# A nanobody against an Actinomycetes carrier domain, mutation by mutation

The target is a carrier domain-containing protein from Actinomycetes, and the binder is a nanobody.

Target sequence: MTTKHLTQRQVRTWMVRRVAELLKVAPEAVSPQAVFGELGLSSLQAVQLAAELEEFTGRQISATVVYEYPTIEEAAAYAAGA

Starting nanobody sequence: QVQLQESGGGLVQAGGSLRLSCATSTHLSSILLLAWFRQAPGKEREFVAVLLVRRGRTDYANSVKNRFTISRDNAKNTVYLQMNSLKPEDTAVYYCAALMVRPSGKGSKNLFNWGQGTQVTVSS

The two are predicted to dock like this:
């Protein structure tokens, strides 16, 4: 898997869309500053999101990323290498 | 649709080992990821380990790293969790869950399928 050179903003945008799809809400309802649990993401959805984030970025992403970096903004910074 | 059956749980003394099995009703290539979770009494279900089937990569919760190992037997459609150096805090019901390859189109979704769980009890 080739590592992609994605900015934090690119990863954030992707994560907002993906979380919105998982929760079946509009992307505007997904704040990048909200804690994943407040958004209603289940532990199963969190593991799924981590796996998909790894595929999107090409970086190795811990399956526990949403617990270590509990907002989209923080997880996106981590996944982008910031 | 996909059926998952955990087995291999039991009672073991601290420091001991167990191997859990998650037998699937389908070929493992049909599974995008297979994860192990556990739930201790009075606690929420927590992530233990995951196999990313397409990538062949495994990942683990920090609390079990270097003690637990996922392996697989494609011929038996089974994924294993080898648990070594067990501690009393590993006591829980262990569940496997699978996310299937390929939702088709807008009207289909990947769904996690759960097994029924297997009890692991680690005595001090």

Nothing here was measured in a laboratory: the structures are computed models, and each effect was called from a structure prediction model's own score for the interface. Residues are numbered sequentially along each chain, not by an antibody scheme.

## L to R at position 99

Once L to R at position 99 was made, the binder was predicted to grip the target more loosely than the starting design did. Position 99 is in CDR3, where the binder's L99 had lain against Q48 on a target helix. The model could not place R99 with any certainty, so the leucine's contact went and nothing dependable replaced it. A likely reason is that the long, charged side chain found no settled partner in this version of the interface. The starting design remained the reference.

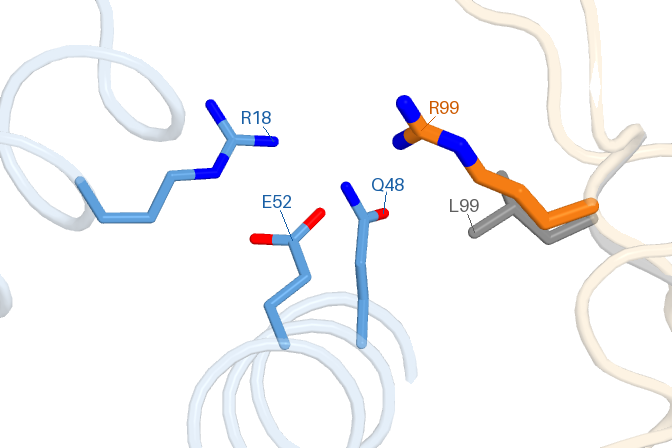
Close-up of L to R at position 99, with the old side chain in gray, the new one in orange and target residues R18, Q48 and E52 in blue. In every panel, a dashed line is a polar contact in that particular model; only those that persist from model to model count as bonds in the text.

## F to E at position 112

All told, the variant with F to E at position 112 was predicted to bind the target far more strongly. The binder's F112, also in CDR3, had rested on L44 and Q48 of the target. E112 kept the contact with L44, gave up the one with Q48, and gained a hydrogen bond to S42. The probable benefit is that a carboxylate can pair with a polar serine, which a phenylalanine ring cannot do.

The surroundings changed too. The binder's L33 now touched Q48, V50 touched V47 and A97 touched L44, while R54 lost its salt bridge with E55. E112 was carried forward in the new reference.

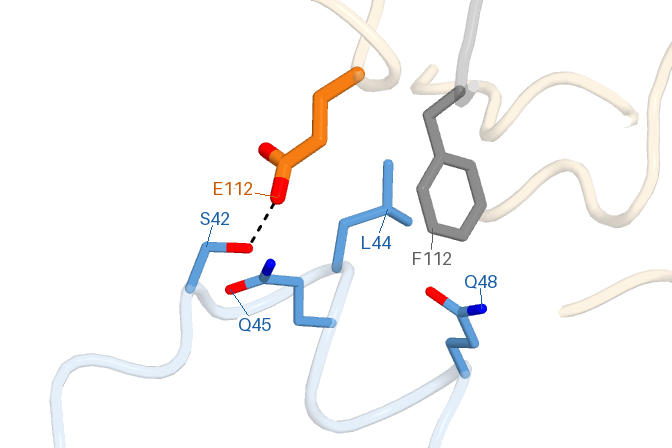
Close-up of F to E at position 112, with target residues S42, L44, Q45 and Q48.

## L to R at position 99, R to Q at position 102, S to D at position 108

L to R at position 99, made together with R to Q at 102 and S to D at 108, left the binder a stronger one by prediction. All three positions are in CDR3. In the reference, L99 touched L44 and Q48. R99 now lay along L44 and Q45 and formed a hydrogen bond to Q48, so it combined a greasy contact with a polar one. Positions 102 and 108 had no steady target contact before or after.

R99 had been tried before, but with F112 beside it in the loop rather than E112. The acidic residue may make the arginine easier to accommodate, though the contacts do not prove it, and the gain belongs to the three mutations jointly. All three were kept.

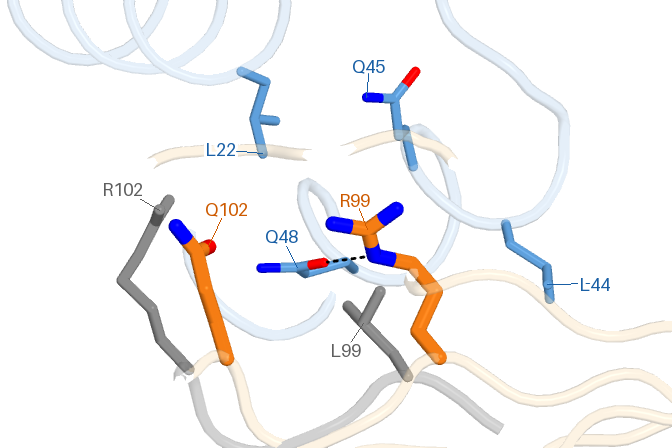
Close-up of L to R at position 99 and R to Q at position 102, with target residues L22, L44, Q45 and Q48.

## G to L at position 107

Provided G to L at position 107 was present, the binder's hold on the target was predicted to loosen. G107, in CDR3, had only grazed L22 and K24 of the target. L107 reached E21 instead, an acidic residue that offers a leucine little beyond the carbon part of its side chain. Elsewhere, the binder's R55 lost its salt bridge with E55 and F47 lost its contact with Y67. Those losses may have outweighed the new contact. The reference kept its glycine.

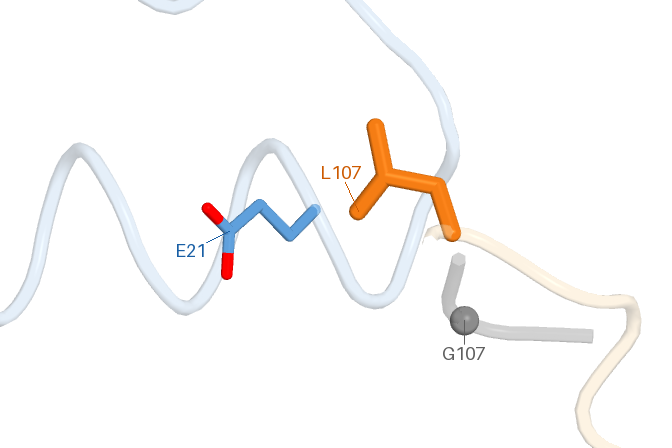
Close-up of G to L at position 107, with the old binder laid onto the new pose and target residue E21 drawn.

## L to T at position 33, R to H at position 55

Once L to T at position 33 and R to H at position 55 were introduced together, the nanobody became, by prediction, a much weaker binder. L33 in CDR1 had sat against V47 and Q48, and R55 in CDR2 had held a salt bridge with the target's E55. Neither replacement settled into a position the model trusted. Threonine is smaller and more polar than leucine, and histidine is a less dependable positive charge than arginine, so both contacts were probably undermined. The pair does not show which loss mattered more. Both mutations were dropped.

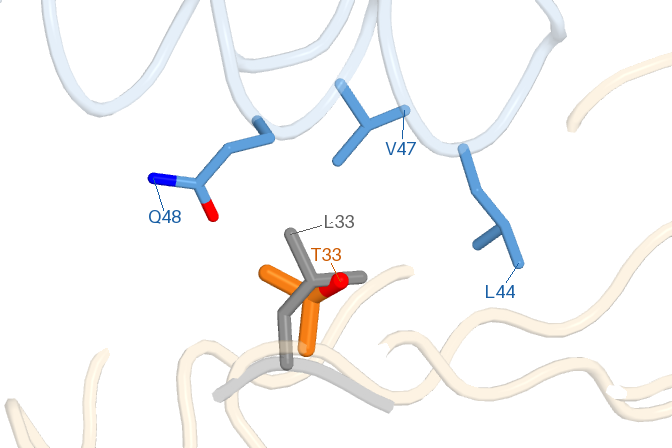
Close-up of L to T at position 33, with target residues L44, V47 and Q48.

## L to T at position 32, V to Y at position 50

Introducing L to T at position 32 with V to Y at position 50 gave a predicted decline in binding. The binder's L32, in CDR1, had touched Q48; T32 only brushed E55. In CDR2, V50 had touched V47, while the larger Y50 spread over V47, A51 and A63.

The tyrosine therefore gained contacts of its own, but the whole pose shifted, and L33 moved off V47 and Q48 onto A51. One reading is that the added bulk pushed its neighbors out of place, although the loss at position 32 could also have contributed. The reference was unchanged.

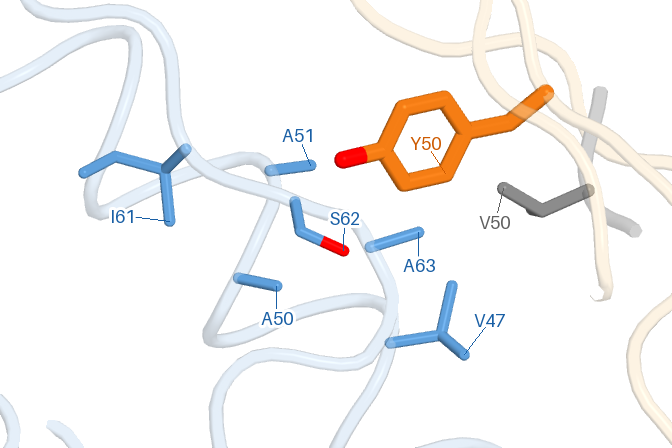
Close-up of V to Y at position 50, with target residues V47, A50, A51, I61, S62 and A63.

## R to F at position 57

Once R to F at position 57 was made, the binder was predicted to grip the target far more loosely than the reference did. R57, in CDR2, had formed a salt bridge with E54 on the target. F57 had no reliably modelled position. Phenylalanine carries no charge, so it cannot answer the glutamate, and that is the simplest explanation for the drop. Arginine stayed at 57.

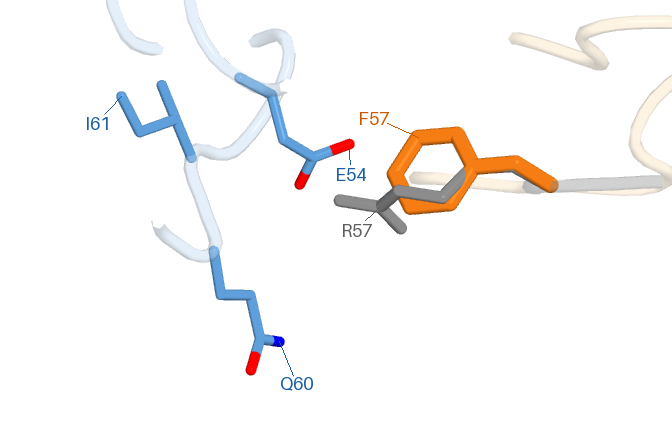
Close-up of R to F at position 57, with the variant laid onto the earlier design's pose and target residues E54, Q60 and I61 drawn.

## K to S at position 106, K to P at position 109, E to F at position 112

All told, the variant with K to S at position 106, K to P at 109 and E to F at 112 was predicted to bind the target far more weakly. All three lie in CDR3. K106 had made only slight contact with K24, and S106 made none that lasted. K109 had skimmed G40 and Q45, whereas P109 formed a hydrogen bond to Q48 through its own backbone. F112 recovered the contact with Q48 and kept L44, but gave up the hydrogen bond to S42.

The pose shifted, and L32 and L33 lost contacts with Q48 and V47. Losing the polar link to S42 is a plausible part of the cause, but the three mutations cannot be separated. None was kept.

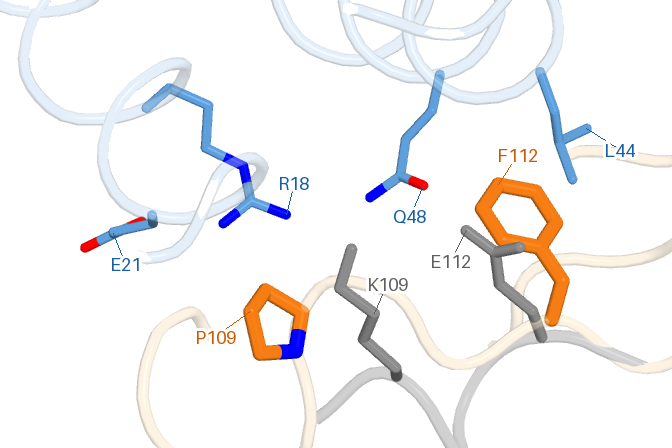
Close-up of E to F at position 112 and K to P at position 109, with the old binder laid onto the new pose and target residues R18, E21, L44 and Q48 drawn.

## L to Y at position 32, E to F at position 112

L to Y at position 32 together with E to F at position 112 left the nanobody a much weaker binder in the prediction. In CDR1, Y32 exchanged the leucine's contact with Q48 for contacts with A51 and E55, including a hydrogen bond to E55. In CDR3, F112 again touched L44 and Q48 without reaching S42.

The pose shifted, and L33 came away from V47. Tyrosine's new contacts looked favorable on their own, so the return of F112 is the likelier burden, though the pair leaves that open. The reference kept L32 and E112.

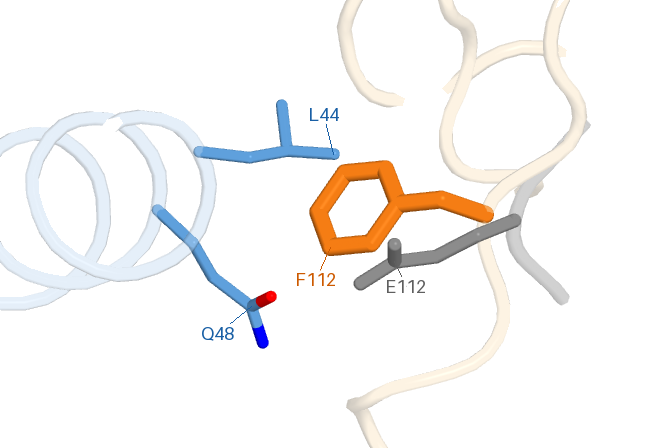
Close-up of E to F at position 112, with the old binder laid onto the new pose and target residues L44 and Q48 drawn.

## R to Q at position 99

Provided R to Q at position 99 was present, the binder's hold on the target was predicted to loosen. R99 had touched L44 and Q45 and hydrogen-bonded to Q48. Q99 kept only L44. Glutamine is shorter and uncharged, which probably limited its reach. In CDR2, R55 also lost its salt bridge with the target's E55. R99 stayed in the reference.

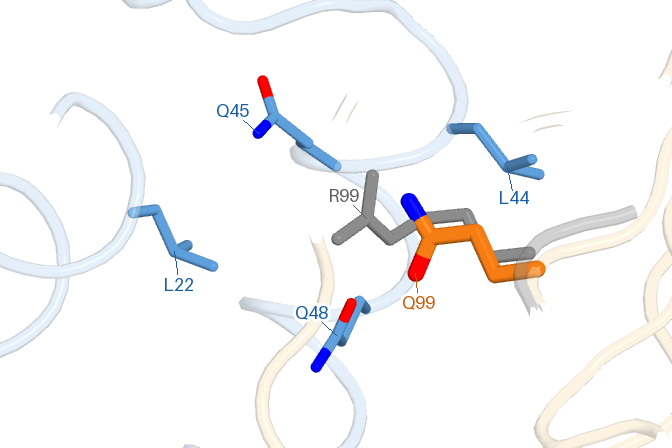
Close-up of R to Q at position 99, with target residues L22, L44, Q45 and Q48.

## L to F at position 33, K to Q at position 106, E to L at position 112

Once L to F at position 33, K to Q at 106 and E to L at 112 were introduced, the nanobody became a weaker binder by prediction. F33 covered more of the target helix than L33 had, adding L44 and A51 to V47 and Q48. Q106 lost the slight contact K106 had made with K24. L112 still touched L44 but could not form the hydrogen bond to S42.

The pose shifted, and R55 gave up its salt bridge with E55. The larger greasy surface evidently did not compensate for the lost polar contacts, but no single mutation can be blamed. The reference stood.

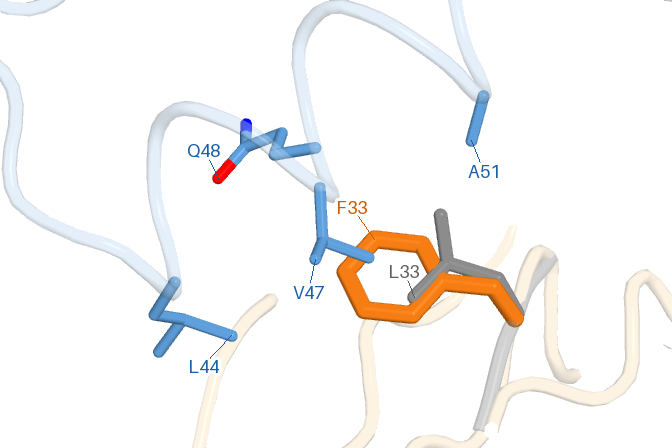
Close-up of L to F at position 33, with the old binder laid onto the new pose and target residues L44, V47, Q48 and A51 drawn.

## R to L at position 57

Introducing R to L at position 57 gave a large predicted decline in binding. The salt bridge between R57 and the target's E54 disappeared, and L57 only grazed that glutamate. D59 gained a contact with A63, which was not enough to offset it. As with phenylalanine here, the missing positive charge is the likely reason. R57 was retained.

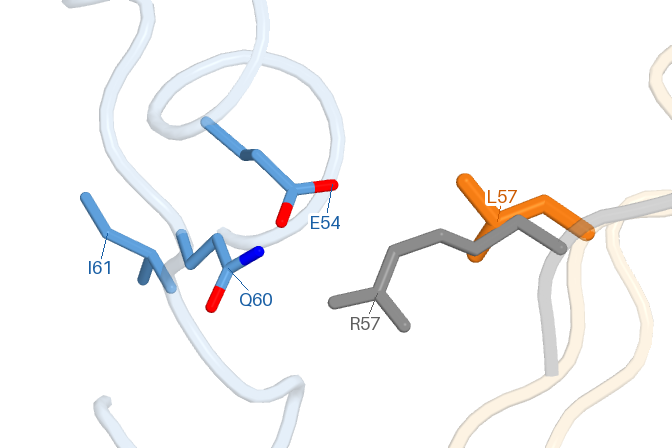
Close-up of R to L at position 57, with target residues E54, Q60 and I61.

## L to F at position 52, D to H at position 59, R to S at position 99

Once L to F at position 52, D to H at 59 and R to S at 99 were made, the binder was predicted to grip the target far more loosely than the reference did. In CDR2, F52 extended the leucine's contact with A51 to E54 and A63. Also in CDR2, D59 had hydrogen-bonded to S62 and to the backbone of A63; H59 merely rested on A63. In CDR3, S99 kept a hydrogen bond to Q48 but lost L44 and Q45.

The pose shifted as well. The loss of hydrogen bonds at 59 may have weighed heavily, but the mutations came as a set. All were discarded.

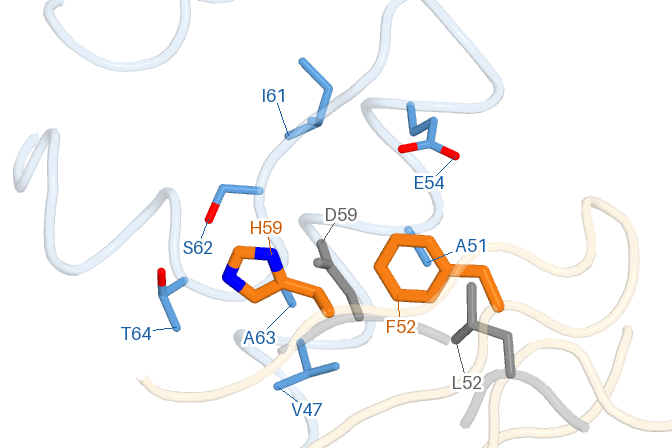
Close-up of L to F at position 52 and D to H at position 59, with target residues V47, A51, E54, I61, S62, A63 and T64.

## L to V at position 33, R to K at position 57

All told, the variant with L to V at position 33 and R to K at position 57 was predicted to bind the target far more weakly. V33 kept Q48 and touched L44, but the shorter side chain lost V47. K57 preserved the salt bridge with E54 and even lay against it.

The contacts at these two positions do not readily explain so large a drop. A97 and W114 of the binder both came off L44, which may be part of it. The reference was not changed.

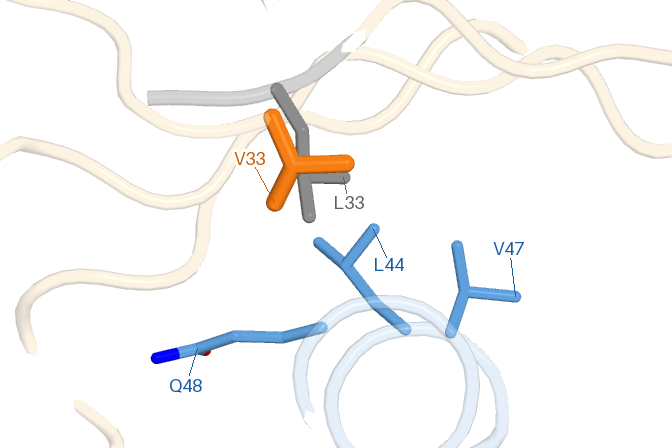
Close-up of L to V at position 33, with target residues L44, V47 and Q48.

## L to Y at position 32, G to L at position 107

L to Y at position 32 together with G to L at position 107 left the binder a stronger one by prediction. Y32 kept the leucine's contact with Q48, added A51, E52 and E55, and formed a hydrogen bond to E55. L107 touched E21, as it had when tried alone.

Tyrosine offers both an aromatic face and a polar hydroxyl, which suits a surface where alanine sits among glutamates. R55 now formed contacts with M1 and E54, while D59 lost its contacts with S62. Because L107 alone had been unfavorable, Y32 probably supplied much of the gain, but Y32 was never tested alone in this background. Both mutations entered the reference.

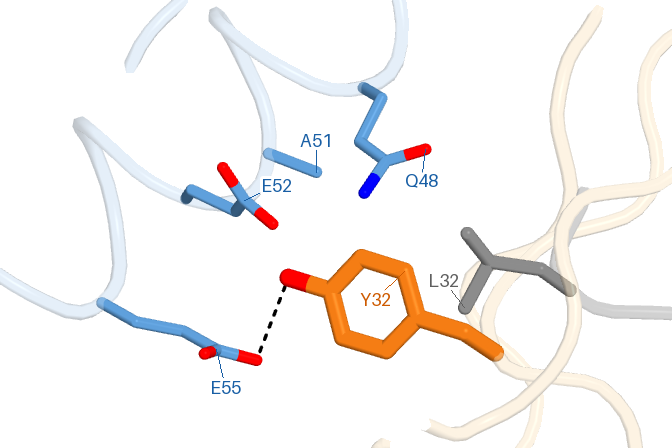
Close-up of L to Y at position 32, with target residues Q48, A51, E52 and E55.

## L to F at position 33, R to Q at position 55

Provided L to F at position 33 and R to Q at position 55 were present, the binder's hold on the target was predicted to loosen greatly. F33 added L44 to the leucine's contacts with V47 and Q48. R55 had lain against M1 and E54 with a salt bridge to E54; the uncharged Q55 just grazed E54.

The pose shifted, and V50 and L52 lost V47 and A51. The missing charge at 55 is a reasonable suspect, not an isolated one. Neither mutation was kept.

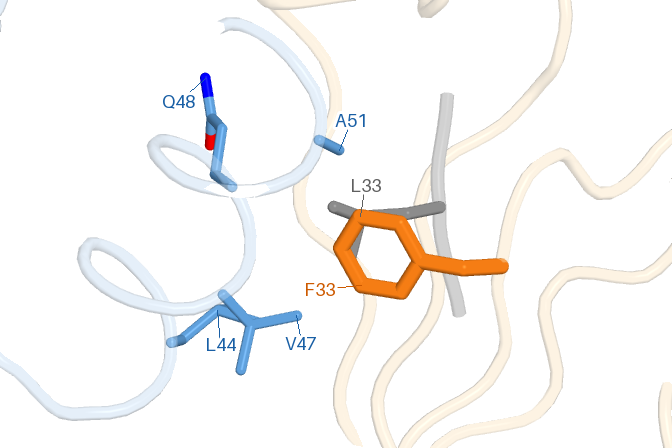
Close-up of L to F at position 33, with target residues L44, V47, Q48 and A51.

## D to A at position 59

Once D to A at position 59 was introduced, the nanobody became a much weaker binder by prediction. D59 had hydrogen-bonded to the backbone of A63 and rested against that residue. A59 scarcely reached it, and its methyl group cannot form the hydrogen bond. R57 also lost its hydrogen bond to the backbone of I61. The aspartate's polar anchor was probably the main loss. D59 stayed.

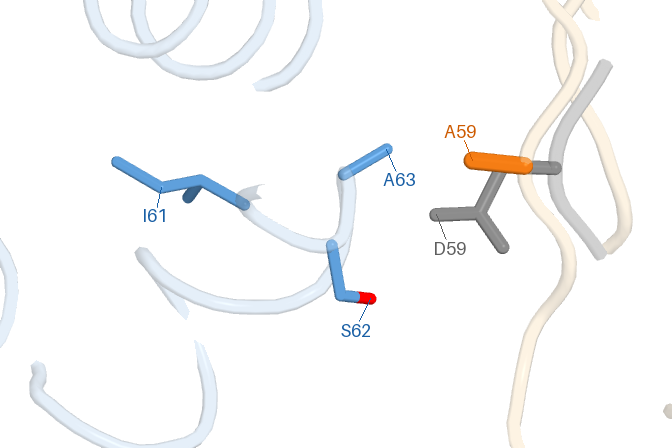
Close-up of D to A at position 59, with target residues I61, S62 and A63.

## The final design

The best design overall was the one made by L to Y at 32 with G to L at 107. Relative to the start it carries Y32, R99, Q102, L107, D108 and E112, and it was predicted to bind far more strongly.

Final nanobody sequence: QVQLQESGGGLVQAGGSLRLSCATSTHLSSIYLLAWFRQAPGKEREFVAVLLVRRGRTDYANSVKNRFTISRDNAKNTVYLQMNSLKPEDTAVYYCAARMVQPSGKLDKNLENWGQGTQVTVSS

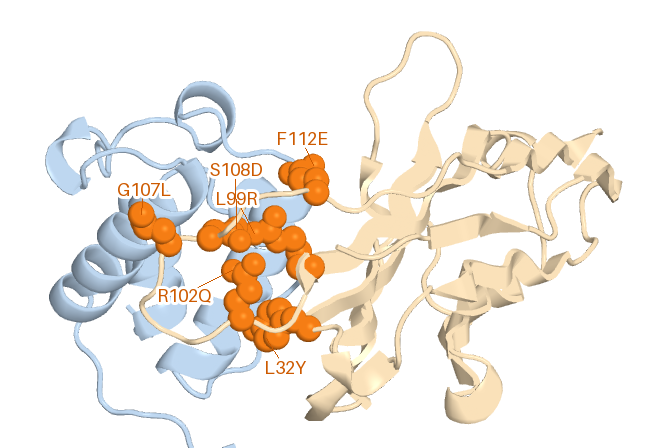
The whole final complex, with the target in pale blue, the binder in pale orange and the side chains that differ from the start as orange spheres.

## What this target wants from a binder

The predictions favor a binder that combines greasy contacts on the target helix around L44, V47 and A51 with charged and polar contacts at its edges.

In CDR2, position 57 favors arginine facing E54: the uncharged phenylalanine and leucine each failed badly alone, and lysine did no better alongside a change at 33. Position 59 favors aspartate, which can hydrogen-bond to the backbone of A63. Position 55 seems to want arginine near E54 and E55, though its replacements were tried only in pairs.

In CDR3, position 112 favors glutamate, which reaches S42 while touching L44; phenylalanine and leucine lost that link, and every set containing them fell back. Position 99 favors arginine once E112 is present, but not beside F112. Leucine at 107 was unfavorable alone and acceptable only with Y32.

In CDR1, leucine at 33 suits V47 and Q48. Threonine, valine and phenylalanine all accompanied declines, always with other mutations. Tyrosine at 32 looks promising beside A51 and E55, provided E112 is kept.

The main things to avoid are removing charge opposite the glutamates, giving up the hydrogen bonds to S42 and A63, and assuming that a bulkier side chain with more contacts will improve the predicted fit.